# A nanobody against the helical face of a DUF4326 protein

Let's begin with the surface our binder covers. It is a mostly helical face of a DUF4326 domain-containing protein from Ravarandavirus, where aliphatic and aromatic side chains lie alongside a few charged ones. Every structure and outcome we discuss is computed, and none is measured.

Here is the target: MQPPIIIASQRNLSPLLGYTDVRCDRASVLGNPFELTHESQRPQVCAAYKDYFGRNLVASIFTPGEPVKVGSYGLQIARTFKNPTPQQFVAELNRLYDLALSGVKLRLLCWCKPLPCHVDTIQEYLLFSIGYKVEIAPCQIKLF

Here is our starting nanobody: EVQLVESGGGLVQAGGSLRLSCVASGITSSLPAMAWYRQPPGNERDWVATIYWRYTEYADSVKGRFTVSRDNAKNTLYLQMNSLEPEDTATYYCWDHRRKIWGQGTLVTVSS

Numbering runs sequentially along each chain, without an antibody scheme. Of the binder's three loops, CDR1 meets the target's Y97, F128 and S129. CDR2 lies across the helices spanning target K50 to I61 and T121 to F128, and CDR3 reaches target I61, N94 and Y97. Each new design is built on, and compared with, the best so far, which we call the working design.

## 1. Y52D

We start in CDR2, putting aspartate in place of Y52, which rests against the target's L57, I61 and Y125. The predicted affinity trails that of the starting design by a wide margin. Aspartate still touches L57 and Y125, and hydrogen-bonds to the latter, but loses I61. That bond probably cannot repay the cost of placing a charge among hydrophobic side chains.

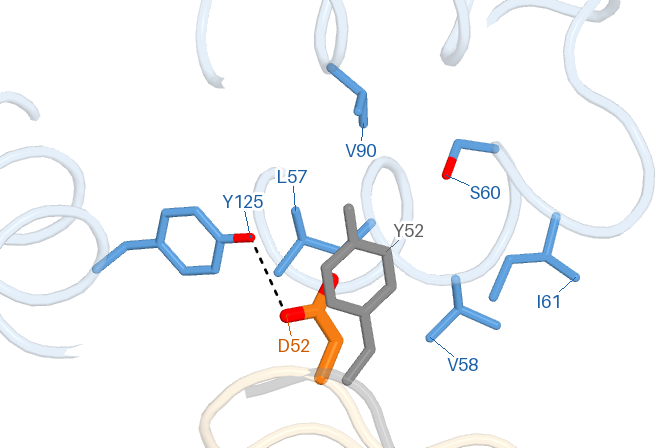
Y52D, with the old side chain in gray, the new one in orange, and target residues including L57, I61 and Y125 in blue. These views use one predicted model apiece and draw its polar contacts as dashes; the text goes by what most predictions agree on, which may be fewer bonds.

## 2. A33G

Next we try removing the methyl group of A33, a CDR1 residue with no steady target contact. Binding rises in the model, and this becomes the working design. Glycine has no steady contact either. The binder's P32 gains target Y125, while its R98 loses a hydrogen bond to target N94. Perhaps the loop settles differently, but the contacts offer no clear explanation.

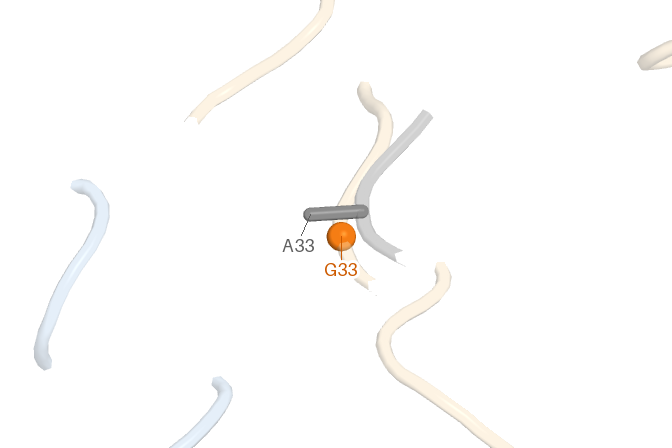
A33G, with no target residue near enough to draw.

## 3. S30N and Y52D

In CDR1, S30 touches the target's F128 and S129 and hydrogen-bonds to their backbone, while Y52 now lies against target L57, V58 and Y125. The variant with asparagine and aspartate has lower predicted affinity than the working design. N30 keeps F128 but loses S129, and D52 trades packing against V58 and Y125 for a hydrogen bond to Y125. Given the first design, aspartate is the likelier cause.

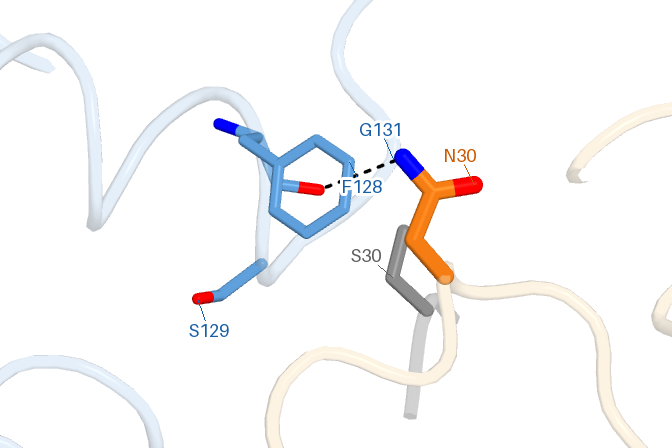
S30N beside target F128, S129 and G131.

## 4. H97F and R98I

Over in CDR3, H97 touches target I61 and hydrogen-bonds to the backbone of S60. The binder's R98 leans on target Y97 and forms a salt bridge with target D98. Binding after both turn hydrophobic is predicted to be weaker. The new side chains still reach I61 and Y97, but both polar links disappear, which may account for the decline.

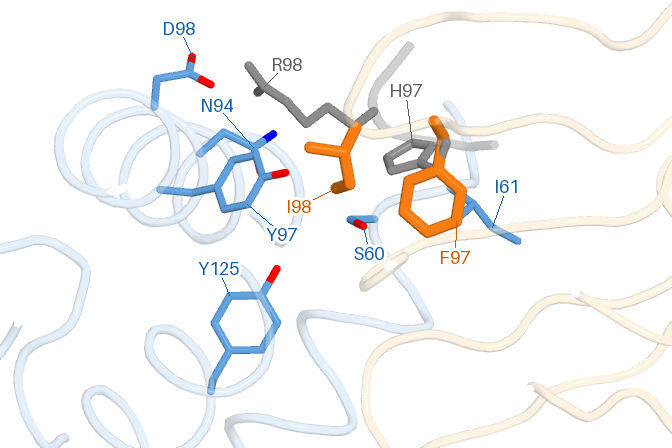
H97F and R98I with target residues including S60, I61, Y97 and D98.

## 5. Y52L and Y55W

Now we look at both CDR2 tyrosines. Y52 covers target L57, V58 and Y125, while Y55 touches target G54 and L57 and hydrogen-bonds to the backbone of K50. The prediction is that these mutations greatly reduce binding. Leucine reaches I61 but misses Y125, and tryptophan sits on K50 and G54 without the hydrogen bond or L57. Hydrophobic character alone seems insufficient, though we cannot divide the loss between them.

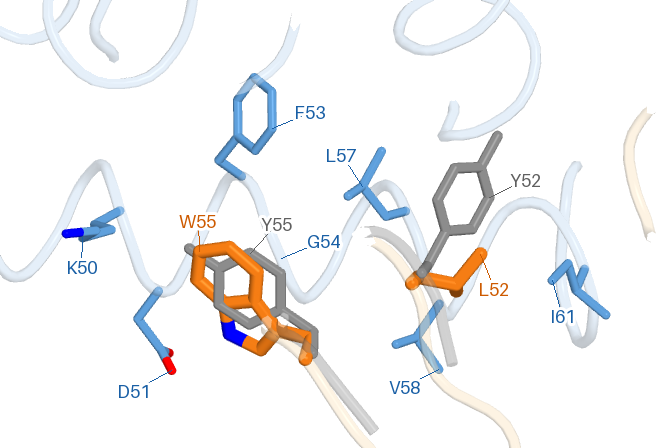
Y52L and Y55W among target residues including K50, G54, L57, V58 and I61.

## 6. S30A and Y52K

Here S30, bonded to the target backbone at F128 and S129, becomes alanine, and Y52, against target L57, V58 and Y125, becomes lysine. Carrying both, the modelled complex appears far less stable. Alanine keeps only a contact with S129. Lysine hydrogen-bonds to target S60 and the L57 backbone, but gives up V58 and Y125. Lost CDR1 bonds and a charge in a greasy patch could each contribute.

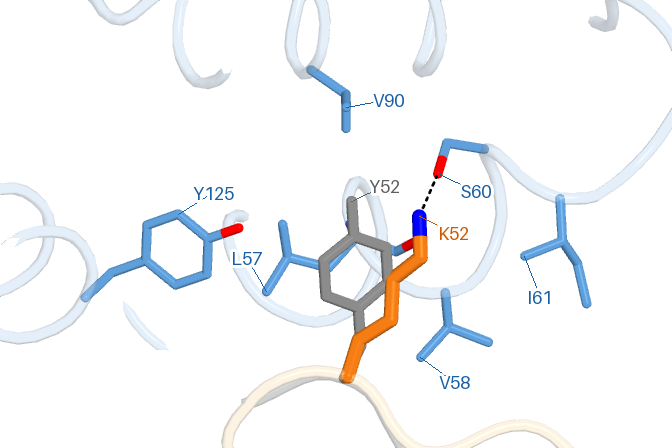
Y52K with target residues including L57, V58, S60 and Y125.

## 7. M34F and A35F

Two phenylalanines replace CDR1's M34 and A35, neither of which steadily touches the target. The computed affinity falls far short of the working design's. F35 reaches target I61, and F34 finds no steady partner. Meanwhile the binder's T50 loses I61 and its Y52 loses target Y125, so the extra bulk may disturb how CDR2 sits.

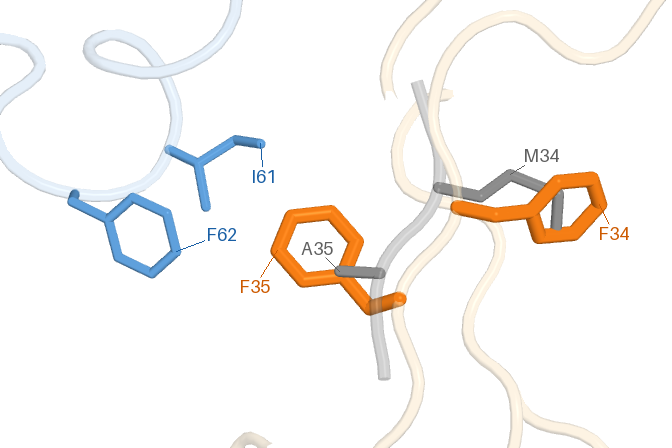
M34F and A35F near target I61 and F62.

## 8. W53L

CDR2's W53 spans two target helices, touching F53, L57, T121, E124, Y125 and F128. We try leucine, and modelled binding drops sharply. The binder can no longer be placed reliably, so we have no new contacts to read. Presumably leucine is too small to cover what the broad indole ring does.

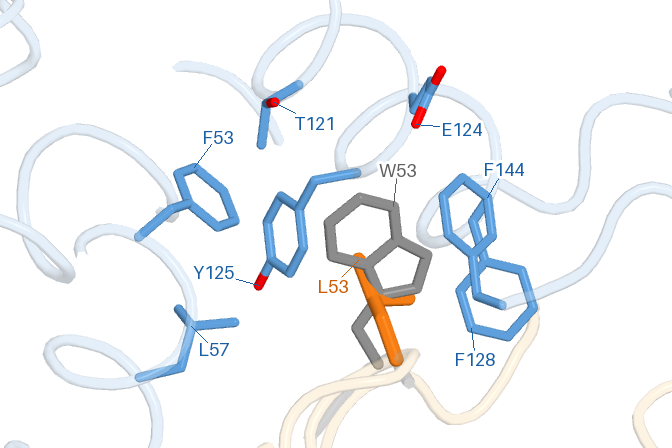
W53L with target residues including F53, L57, Y125 and F128.

## 9. Y52N and W53L

This design pairs that leucine with asparagine at 52, replacing both the tryptophan between the helices and the tyrosine on target L57, V58 and Y125. Its predicted affinity is much lower than the working design's. No dependable arrangement emerges. W53L was damaging alone, so we learn little about the asparagine.

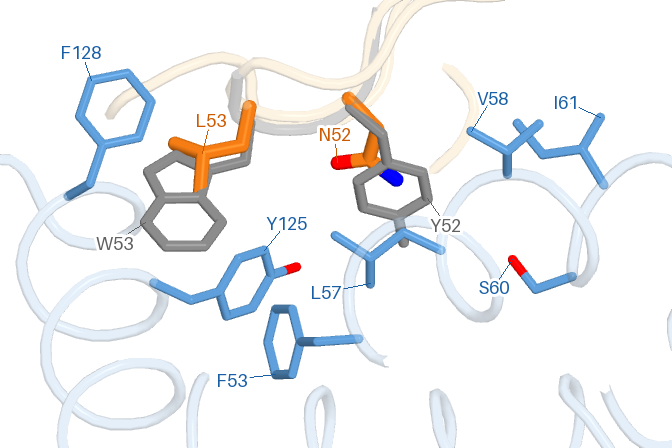
Y52N and W53L with target residues including L57, V58, Y125 and F128.

## 10. Y52S and Y55G

Suppose we shrink the tyrosines flanking W53: Y52, on target L57, V58 and Y125, and Y55, by target K50, G54 and L57. Binding after these mutations is expected to be far weaker. The binder's placement is uncertain, but removing two rings plausibly takes away too much packing surface.

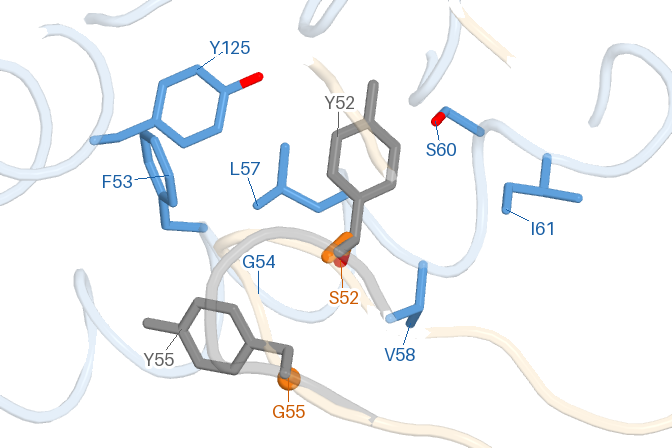
Y52S and Y55G laid onto the earlier design's pose, with target residues including G54, L57, V58 and Y125.

## 11. S30N and Y55F

We look next at two hydroxyl-bearing residues. S30 bonds to the target backbone at F128 and S129, while Y55 bonds to it at K50 and touches G54 and L57. The predicted call is enhanced binding, so both mutations join A33G in the working design. Asparagine preserves the serine's contacts, and phenylalanine lies on K50 and G54 without the hydrogen bond. That bond appears dispensable, but the contacts do not tell us which mutation helps.

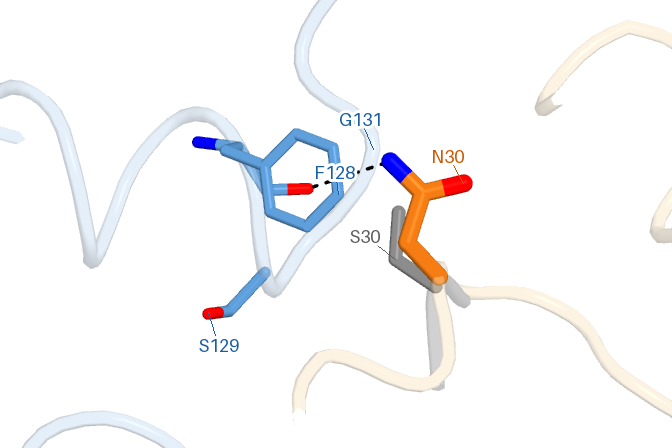
S30N next to target F128, S129 and G131.

## 12. S29G

Glycine replaces CDR1's S29, which hydrogen-bonds to target Y97 and nestles against it, L101 and I130. With this mutation, the modelled complex appears about as stable as the working design, which we keep. Glycine only grazes target S129, I130 and G131, suggesting that the serine's contacts add little overall.

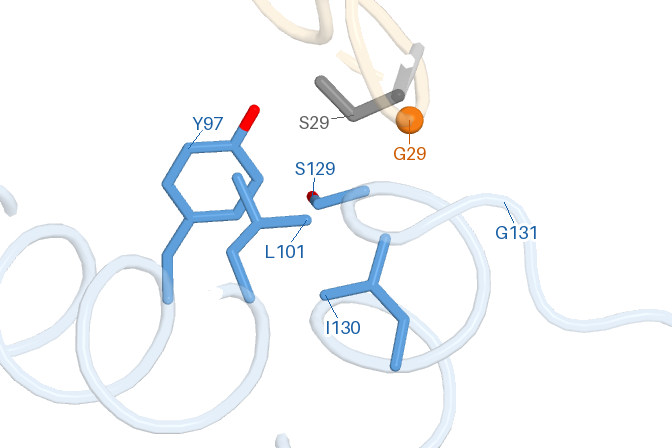
S29G with target Y97, L101, S129, I130 and G131.

## 13. W53G

Now we remove the whole side chain of W53 from its place among target F53, L57, T121, E124, Y125 and F128. The predicted affinity lags far behind the working design's. Glycine merely brushes Y125 and F128, and the binder's S29 and N30 lose contacts too. The binder's F55 picks up target F53 and L57, but apparently cannot make up for the missing indole.

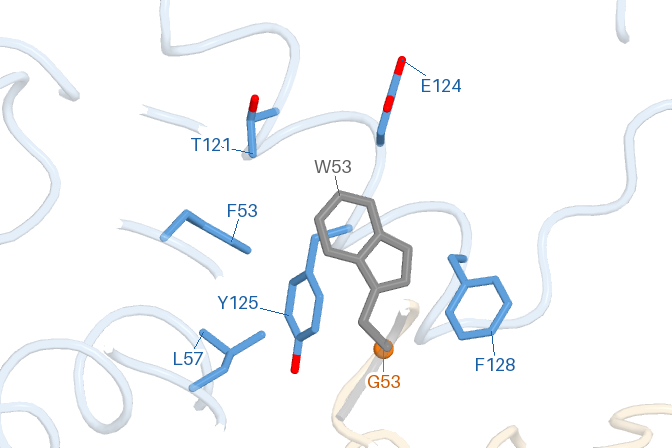
W53G with target F53, L57, T121, E124, Y125 and F128.

## 14. R54Q and E57Y

CDR2's R54 forms a salt bridge with target E124, while sitting near the like charge of target K50. The binder's E57 touches target V58. We try glutamine and tyrosine, and binding drops in the model. Glutamine hydrogen-bonds to both K50 and E124, and tyrosine keeps V58. Losing the salt bridge may outweigh the relief from repulsion, although the binder's P32 and Y52 also lose packing, and either mutation could be responsible.

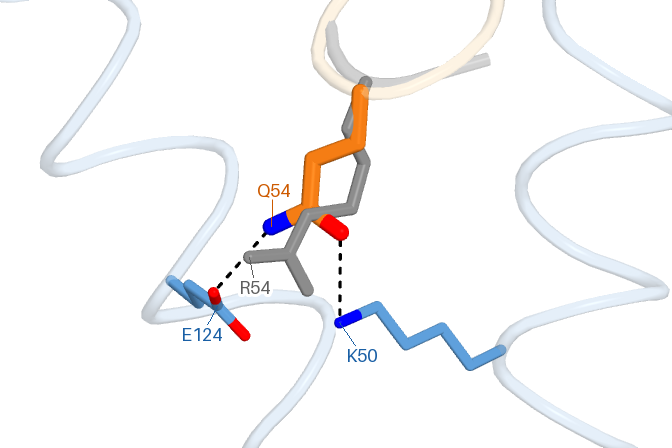
R54Q beside target K50 and E124.

## 15. T56K

T56, also in CDR2, only skims target V58. The lysine variant has similar predicted affinity, and the working design stays as it is. Lysine makes no lasting target contact, so this position probably lies outside the important part of the interface.

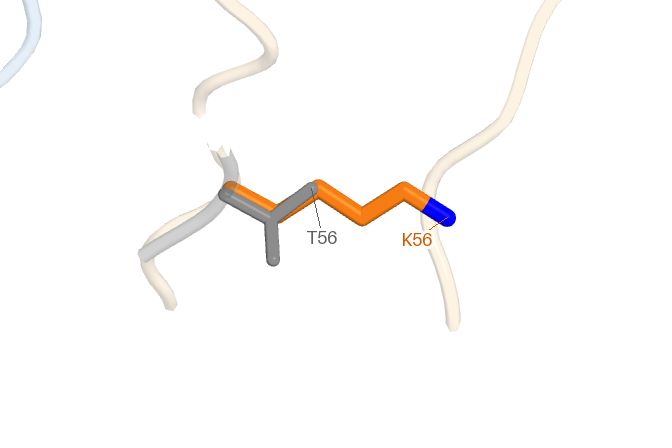
T56K, with no target residue within drawing distance.

## 16. T50S and F55W

Within CDR2, we shorten T50, which touches target I61, and enlarge F55, which rests on target K50 and G54. Predicted binding after this pair is much weaker. Serine scarcely reaches I61, while tryptophan keeps the same partners as phenylalanine. The lost methyl group may matter, or the larger ring may fit poorly. Both designs with W55 fare badly, but neither isolates it.

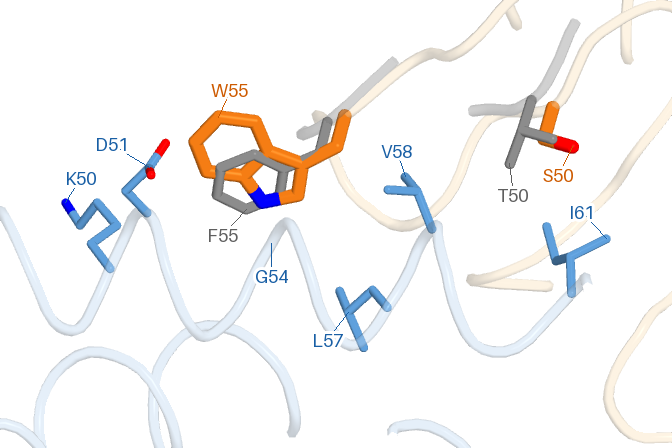
T50S and F55W with target residues including K50, G54 and I61.

## 17. P32I and R98V

Here we look at two loops together. CDR1's P32 touches target Y125, F128 and S129, while CDR3's R98 touches target N94 and pairs with target D98. The prediction is improved binding, and we carry both mutations forward.

Isoleucine keeps Y125 and S129 and exchanges F128 for target Y97, whereas valine hardly meets N94 or Y97. The binder's H97 gains a hydrogen bond to the backbone of target S60, while its N30 loses S129 and its Y52 loses target I61. Isoleucine may fill the space by the target's tyrosines better, but we cannot credit either mutation alone.

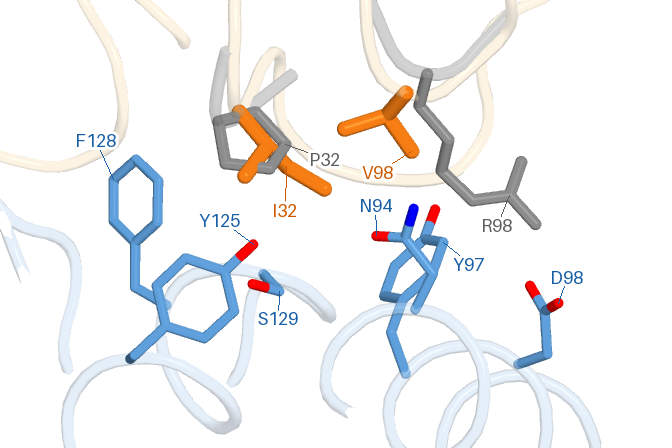
P32I and R98V with target N94, Y97, D98, Y125, F128 and S129.

## 18. S29Y and F55Y

Tyrosines replace S29, which bonds to target Y97 and touches I130, and F55, which lies on target K50 and G54. Carrying them, the complex appears about as stable in the model, so we keep the working design. Y29 touches target L101 instead, and Y55 regains L57 and the bond to the K50 backbone. Both exchanges may be neutral, or they may cancel.

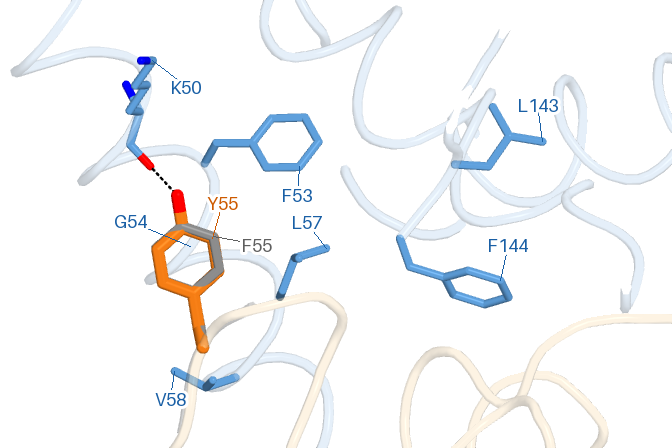
F55Y with target residues including K50, G54 and L57.

## What this target wants from a binder

The best design overall carries S30N, P32I, A33G, Y55F and R98V. It is predicted to bind far better than the start, with a confidently modelled interface.

Here is its sequence: EVQLVESGGGLVQAGGSLRLSCVASGITSNLIGMAWYRQPPGNERDWVATIYWRFTEYADSVKGRFTVSRDNAKNTLYLQMNSLEPEDTATYYCWDHVRKIWGQGTLVTVSS

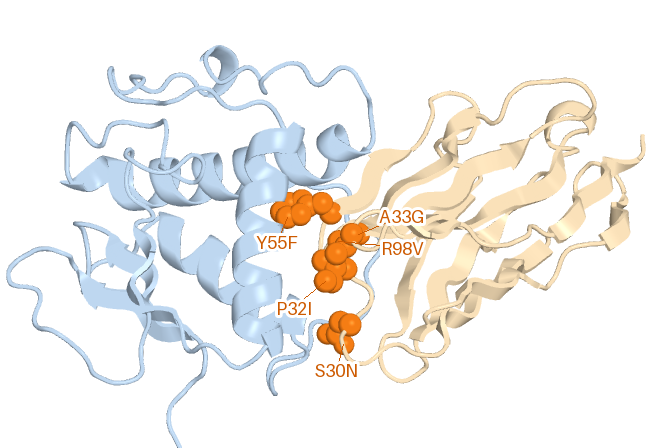
The whole final complex, with the target in pale blue, the binder in pale orange, and side chains that differ from the start as orange spheres.

Above all, the predictions favor an aromatic CDR2. Tryptophan at binder position 53 bridges the two helices, and tyrosine at 52 covers target L57 and Y125. At 55, phenylalanine or tyrosine lies over target G54, where the lack of a side chain leaves room for a ring. Around that core, they favor keeping the binder's R54 by target E124, and its T50 and H97 by target I61, though this evidence comes from paired mutations.

In CDR1, they favor glycine at 33, the only gain traced to a single mutation. Asparagine at 30, bonding to the backbone of target F128, and isoleucine at 32, against target Y97 and Y125, each belong to a favorable pair. Binder positions 29 and 56 seem tolerant, and the salt bridge from 98 appears optional.

The predictions argue against shrinking W53 or putting a charge at 52, and more tentatively against other smaller residues at 52, tryptophan at 55, and added bulk at 34 and 35. On this surface, they favor preserving aromatic packing over trading it for a new hydrogen bond.